# Editing a nanobody against a phage GIY-YIG domain-containing protein

The starting design is a 123-residue nanobody that sits with its three CDR loops against a mostly helical face of a GIY-YIG domain-containing protein from an uncultured Caudovirales phage.

Target sequence: MKRKLAGIYKIEHSSGYYYIGMSVSIFERWQSHYTSIKINKHSSTEFMNLWNSTKPYEWTFSIIESISITEYKKVSQLKGKELEKGFRQLLLRTERNHMSQHSITWSLNKDKKYFS

Starting nanobody: QVQLQESGGGLVQAGGSLRLSCAASGRFADHLNMGWFRQAPGKEREFVTAINWDGDSTNYADSVKGRFTISRDNAKNTAYLQMNSLKPEDTAVYYCAGTFSPSYNSLADYDYWGQGTQVTVSS

The two are predicted to dock like this:
């Protein structure tokens, strides 16, 4: 079984605009972003507008922080559904921490609650 | 890997107030649900109060409702127990506890424990 890469990622345009997200499987999430973009149905209107007016090679997808579910399982001692729920909550909190270190002015995220 | 350190215990007159602190450190400590328990001499350790990891859900034992308040400072990974209107029956060793479990309201839910801090309420 192939290892899924979990963590926090950034999608960044060369102009400085960015999108921050989290996933238990970052590469699958990036494929989902790309699919949503192709059918013009990404949930962020700001993201869609900038993407449609720019070239793909101007964009960078990168991992900000990877988080090991194996390490979390060891520390938390959680199993099964409790582990899955706890790990997703950990990713959400970590995402919020990264958002708080980034400018709201340049964010392409639909929900801007945690940006500074 | 998680460590908990209590502070703030001491001697206080009945009707007085005391504030306990519990600093959490270690891997993933900022995702820890935290609680306070207490144990009087000759009695079993009992639940006092708990707060979830992001601070928006709290629970209190009936015996302390309206007198005790739990809070947390997520920047410092520290939980606080403000104890007001103290009574001699509040005399106990107070333990800070932590868990990653979504269930955090009973003794059995907690995996991490501090060393305890003595609170003595004189009449």
């Amino acid at each position: 079984m192939k290892r899924k890469l979990a963590g926090i990622y950034k999608i960044e345009h060369s102009s400085g605009y960015y999108y921050i997200g989290m996933s238990v499987s970052i590469f699958e999430r990036w494929q989902s972003h790309y699919t949503s973009i192709k059918i013009n149905k990404h949930s962020s209107t700001e993201f869609m507008n900038l993407w449609n007016s720019t070239k793909p090679y101007e964009w960078t997808f990168s991992i900000i922080e990877s988080i090991s579910i194996t390490e979390y399982k060891k520390v938390s001692q959680l199993k099964g559904k409790e582990l899955e729920k706890g790990f997703r909550q950990l990713l959400l909190r970590t995402e919020r921490n990264h958002m708080s270190q980034h400018s709201i002015t340049w964010s392409l995220n639909k929900d801007k609650k945690y940006f500074s | 890997q998680v460590q908990l350190q209590e502070s703030g215990g001491g001697l206080v007159q009945a009707g007085g107030s005391l504030r306990l602190s519990c600093a959490a450190s270690g891997r993933f400590a900022d995702h820890l649900n935290m609680g306070w328990f207490r144990q009087a001499p000759g009695k079993e350790r009992e639940f006092v109060t708990a707060i979830n990891w992001d601070g928006d859900s709290t629970n209190y034992a009936d015996s302390v409702k309206g007198r005790f308040t739990i809070s947390r400072d997520n920047a410092k990974n520290t939980a606080y127990l403000q104890m007001n209107s103290l009574k001699p029956e509040d005399t106990a060793v107070y333990y800070c506890a932590g868990t990653f479990s979504p269930s955090y309201n009973s003794l059995a839910d907690y995996d991490y424990w501090g060393q305890g801090t003595q609170v003595t309420v004189s009449s």

Residues are numbered sequentially along each chain, without an antibody numbering scheme. All structures here are models, and the effects on binding are predictions from scoring them, with nothing measured.

In CDR1, the binder's F28 nestles among target I67, E71, Y72, V75 and L90, while R27 forms a salt bridge with target E71. Binder H31 rests on target Y72, Q89 and L90 and hydrogen-bonds to the G86 backbone. Binder D30, W53 and N74 gather around target R93. In CDR3, F100 covers target V75, S76 and L78, P102 meets target E82, and Y112 hydrogen-bonds to the backbone of target V75.

Each mutant is built on and compared with the working design, meaning the best one so far.

## Mutant 1: D to E at position 30

Changing D to E at position 30 is computed to be unfavorable. The original CDR1 residue hydrogen-bonds to target R93 through backbone, whereas the mutant cannot be placed reliably on the target. Since the charge is unchanged, the extra length is the likely problem.

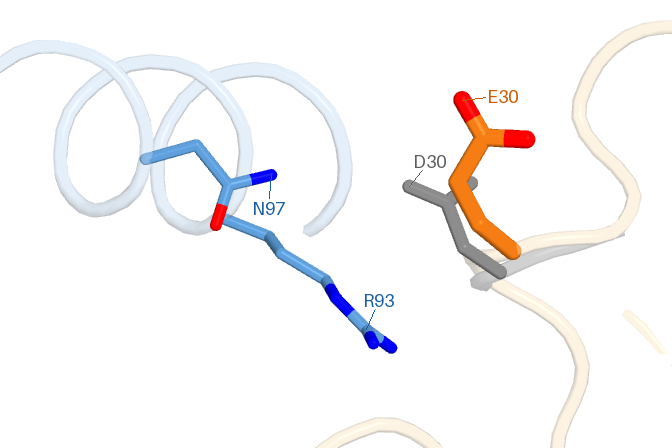
D to E at position 30 near target R93 and N97, with the old side chain gray, the new one orange and target residues blue. Each close-up shows one of several predicted models, with close polar atoms joined by dashes; some don't hold up in repeat predictions, and the text doesn't count them.

## Mutant 2: N to S at position 52, P to D at 102, L to I at 107

Together these edits score about level with the working design and are not kept. Binder D102 gains a salt bridge with target K85, but puts a negative charge beside target E82, where proline simply rested. Attraction and repulsion may cancel. Binder positions 52 and 107 make no lasting contact before or after, and some contacts with target Q89 and R93 disappear elsewhere.

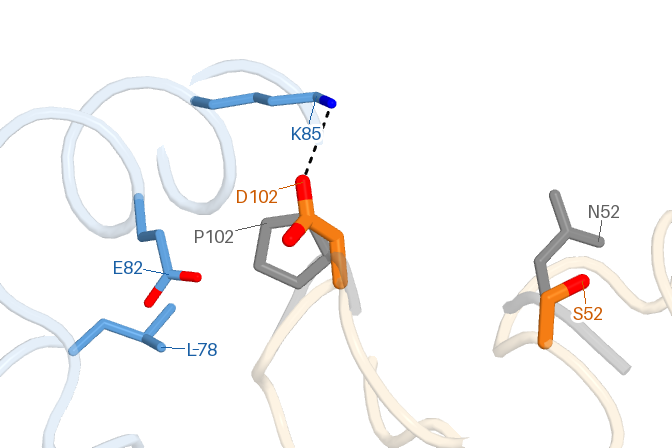
P to D at position 102 and N to S at position 52, with target L78, E82 and K85.

## Mutant 3: F to K at position 28

The predicted effect of lysine here is negative. Phenylalanine fills a largely hydrophobic patch around target I67, Y72, V75 and L90, and without it the model finds no dependable binding arrangement. A flexible, charged side chain is probably a poor match for that surface.

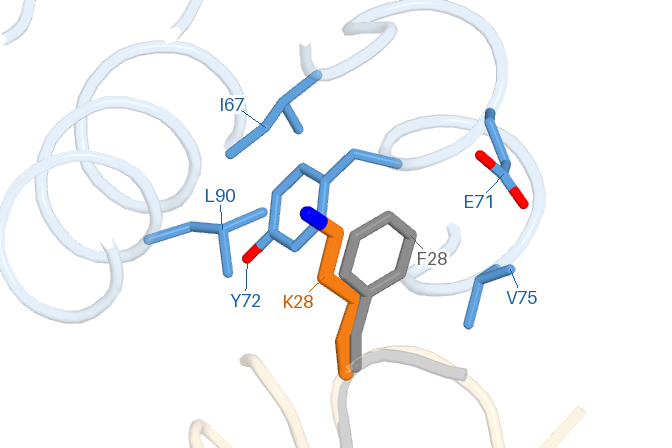
F to K at position 28, laid onto the earlier design's pose, with target I67, E71, Y72, V75 and L90.

## Mutant 4: D to R at position 30

Arginine at position 30 scores below the working design. Its placement is too uncertain to tell what replaces the hydrogen bond to target R93. A positive charge beside that arginine could be repulsive, although the glutamate result suggests that length matters too.

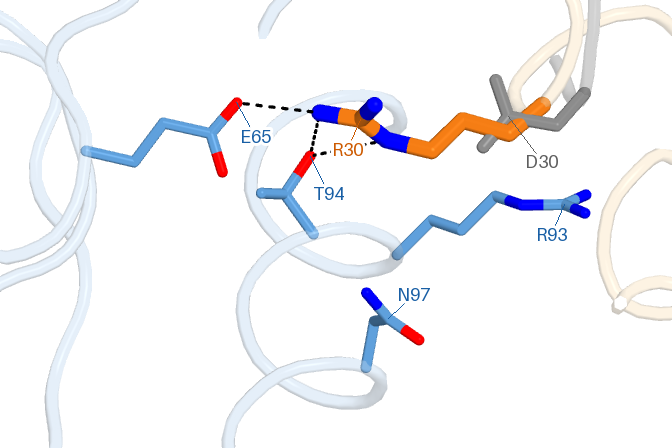
D to R at position 30, with target E65, R93, T94 and N97.

## Mutant 5: H to G at position 31

This edit is predicted to stabilize the complex, and the mutant becomes the working design. Glycine gives up histidine's packing and its hydrogen bond to target G86, and only grazes target L90.

The gains come from other residues. Binder D30 now hydrogen-bonds to target N97, and binder W53 reaches target L92 and R96, although binder D30 and N74 lose their hydrogen bonds to R93. Removing the side chain may give the loops room or flexibility to settle better.

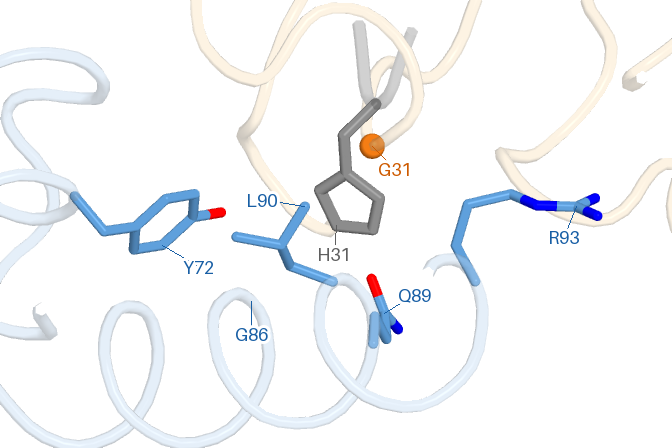
H to G at position 31, with target Y72, G86, Q89, L90 and R93.

## Mutant 6: D to A at position 54, F to R at 100, S to T at 101

The combination is computed to be strongly unfavorable. It removes the binder's D54 salt bridge with target R96 and the F100 ring lying across target Y72, V75, S76 and L78, while binder S101 had little contact to lose. No trustworthy pose emerges. Either loss could matter, but the edits cannot be judged separately.

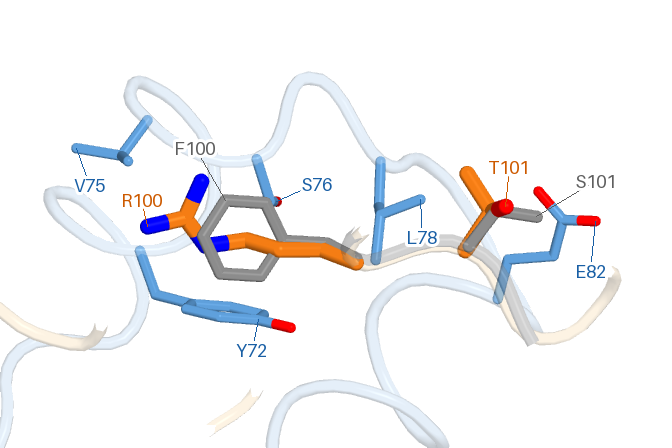
F to R at position 100 and S to T at position 101, laid onto the earlier design's pose, with target Y72, V75, S76, L78 and E82.

## Mutant 7: F to M at position 28

Methionine at position 28 scores far below the working design. Phenylalanine's packing against target E71, Y72, V75 and L90 gives way to an uncertain placement. Hydrophobicity alone seems insufficient, and the patch probably prefers a flat, rigid ring.

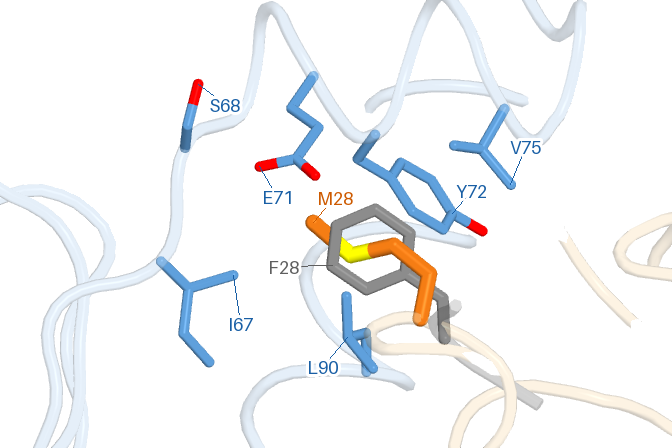
F to M at position 28, with target I67, S68, E71, Y72, V75 and L90.

## Mutant 8: F to M at position 100

The same swap in CDR3 is computed to be roughly neutral, so phenylalanine stays. Methionine keeps the contacts with target Y72, V75 and S76 and loses the one with L78. This site appears less particular about the shape of its hydrophobic side chain than position 28.

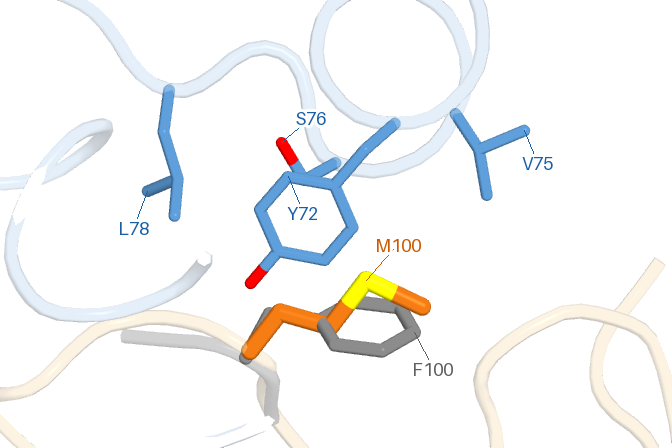
F to M at position 100, with target Y72, V75, S76 and L78.

## Mutant 9: S to R at position 101

The predicted effect is positive, and the edit is carried forward. Serine only skims target L78 and E82, whereas arginine forms a salt bridge with E82. Its length and positive charge plausibly let it use an acidic partner that serine could hardly reach.

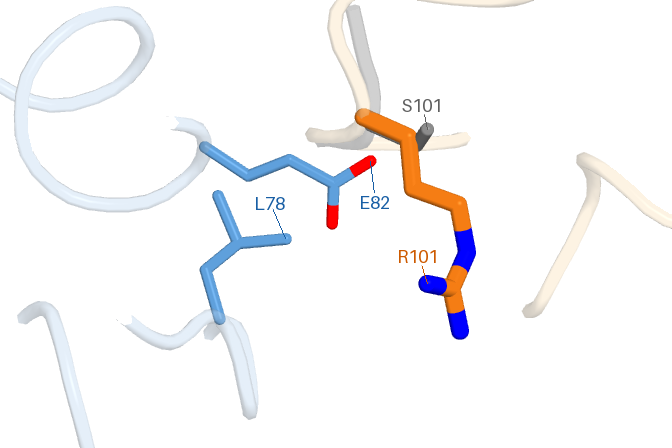
S to R at position 101, with target L78 and E82.

## Mutant 10: F to N at position 28, G to W at 31, W to T at 53

These edits are predicted to destabilize the complex greatly. The nanobody shifts, and its new W31 occupies the patch that F28 held, leaving N28 at the margin. Binder T53 keeps tryptophan's contact with target R93 but loses Q89, L92 and R96.

Binder R27 and D30 also lose contacts, while new ones appear, including a salt bridge from binder D56 to target R96. Refilling the hydrophobic patch from another position is apparently not enough in this combination.

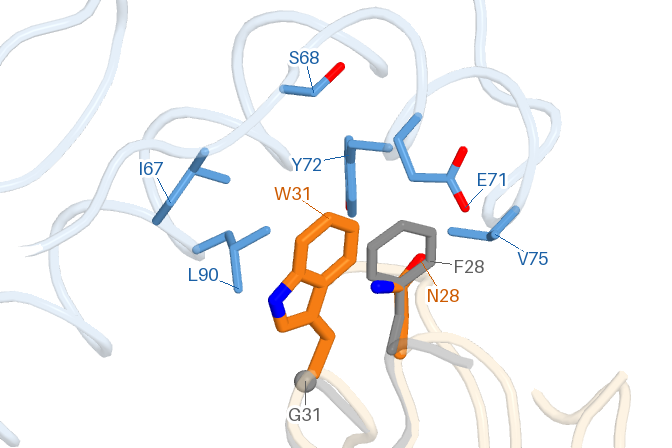
F to N at position 28 and G to W at position 31, with the old binder laid onto the new pose beside target I67, S68, E71, Y72, V75 and L90.

## Mutant 11: N to S at position 52, P to F at 102, D to N at 111

This mutant scores above the working design and replaces it, with all three edits kept. Where proline touched target E82 and K85, binder F102 also spreads over G86 and Q89 and makes a backbone hydrogen bond with E82. Binder N111 packs against and hydrogen-bonds to target Q77, where aspartate had no consistent partner. Position 52 still has none.

The pose moves as well. Binder D30 trades its hydrogen bond to target N97 for a salt bridge with R93, binder R101 settles against target L78 and E82, and binder W53 leaves target Q89 and L92. Broader CDR3 contact is a plausible explanation, though no single edit can be credited.

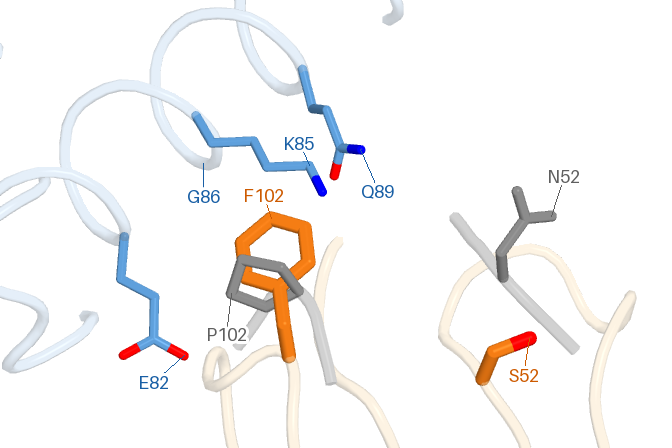
P to F at position 102 and N to S at position 52, with target E82, K85, G86 and Q89.

## Mutant 12: G to D at position 31

Aspartate here is computed to be unfavorable. It forms a salt bridge with target R93, which glycine only brushes, so the contacts alone do not explain the result. Losing glycine's small size or backbone freedom may cost more than the bridge returns.

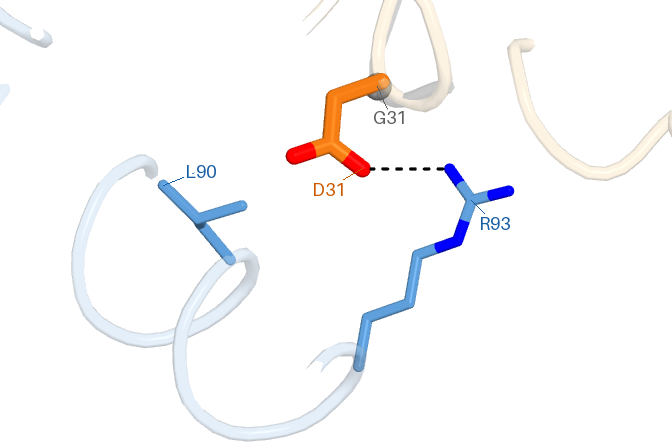
G to D at position 31, with target L90 and R93.

## Mutant 13: D to E at position 30

On the current working design, this edit has a strongly negative predicted effect. Glutamate lies against target L90 and R93 and makes a backbone hydrogen bond with R93, but aspartate's salt bridge is gone. Binder W53 and N74 gain contacts, while CDR3 loses the R101 packing on target L78 and the N111 hydrogen bond to target Q77. One extra methylene seems enough to disturb the fit across the interface.

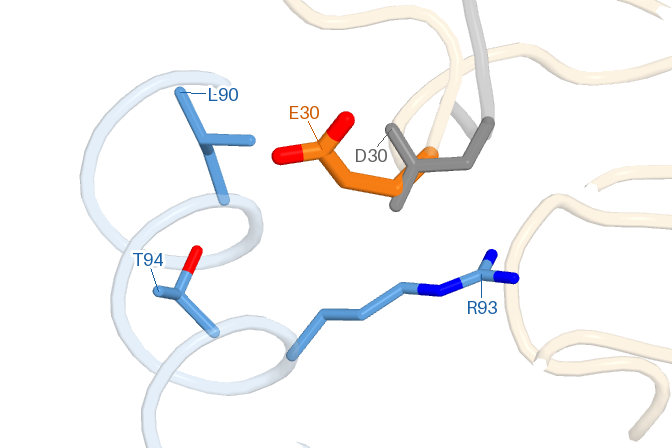
D to E at position 30, with target L90, R93 and T94.

## Mutant 14: F to H at position 28

Histidine at position 28 is predicted to destabilize the complex severely. Phenylalanine's seat among target I67, E71, Y72, V75 and L90 has no reliably modelled counterpart in the mutant. Histidine is aromatic but smaller and more polar, which suggests that the patch needs both ring shape and hydrophobicity.

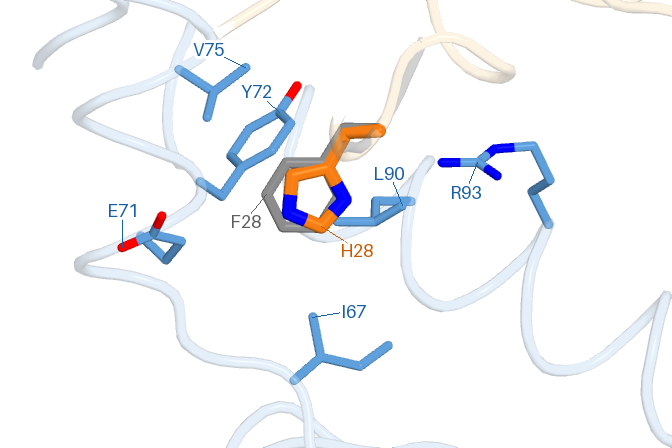
F to H at position 28, with target I67, E71, Y72, V75, L90 and R93.

## Mutant 15: G to Q at position 31

The glutamine mutant scores below the working design. Glycine's faint contact with target R93 is replaced by packing against L90, and binder D30 gains a backbone hydrogen bond with R93. These gains do not account for the outcome, which again points to a loop that prefers glycine.

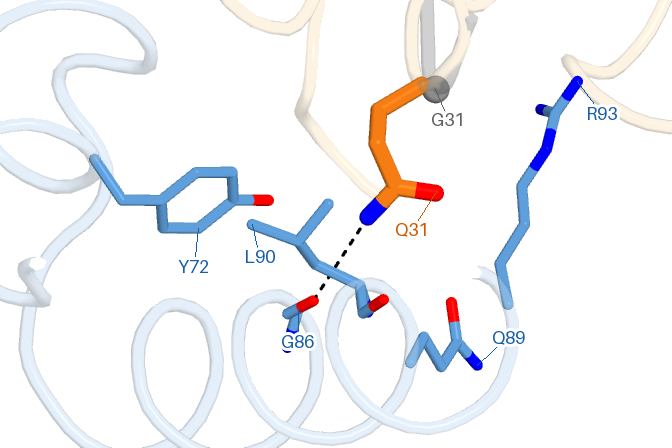
G to Q at position 31, with target Y72, G86, Q89, L90 and R93.

## Mutant 16: S to V at position 103

Valine leaves the prediction essentially unchanged and is not adopted. Both side chains make only glancing contact with target E82, so a more hydrophobic residue probably has little to engage.

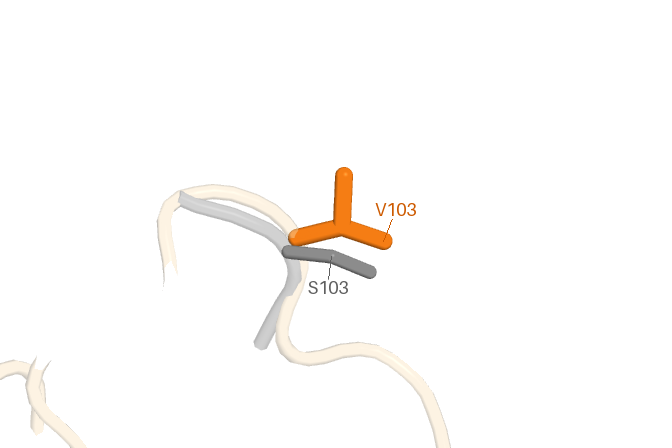
S to V at position 103, with no target residue close enough to be drawn.

## What the predictions favor against this target

The best design is mutant 11, which scores far above the start and has a confidently modelled interface. It carries H to G at position 31, N to S at 52, S to R at 101, P to F at 102 and D to N at 111.

Final nanobody: QVQLQESGGGLVQAGGSLRLSCAASGRFADGLNMGWFRQAPGKEREFVTAISWDGDSTNYADSVKGRFTISRDNAKNTAYLQMNSLKPEDTAVYYCAGTFRFSYNSLADYNYWGQGTQVTVSS

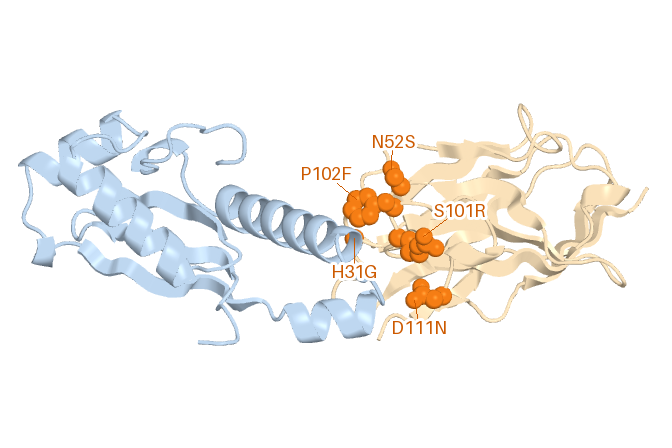
The whole final complex, with the target pale blue, the binder pale orange and side chains that differ from the start as orange spheres.

In CDR1, the predictions favor phenylalanine at position 28 for the target's I67, Y72, V75 and L90 patch, a short acidic aspartate at 30 facing target R93, and glycine at 31. Binder R27 pairs with target E71, W53 leans on target R93, and Y112 bonds to the target V75 backbone, although none of these is tested alone.

In CDR3, they favor a hydrophobic residue at 100, either phenylalanine or methionine, and arginine at 101 to reach target E82. Phenylalanine at 102 and asparagine at 111 extend the interface toward target Q89 and Q77, with support only as a set that includes serine at 52.

They argue against polar or flexible replacements at 28, longer side chains at 30, and adding a side chain at 31, even one that makes an attractive new contact.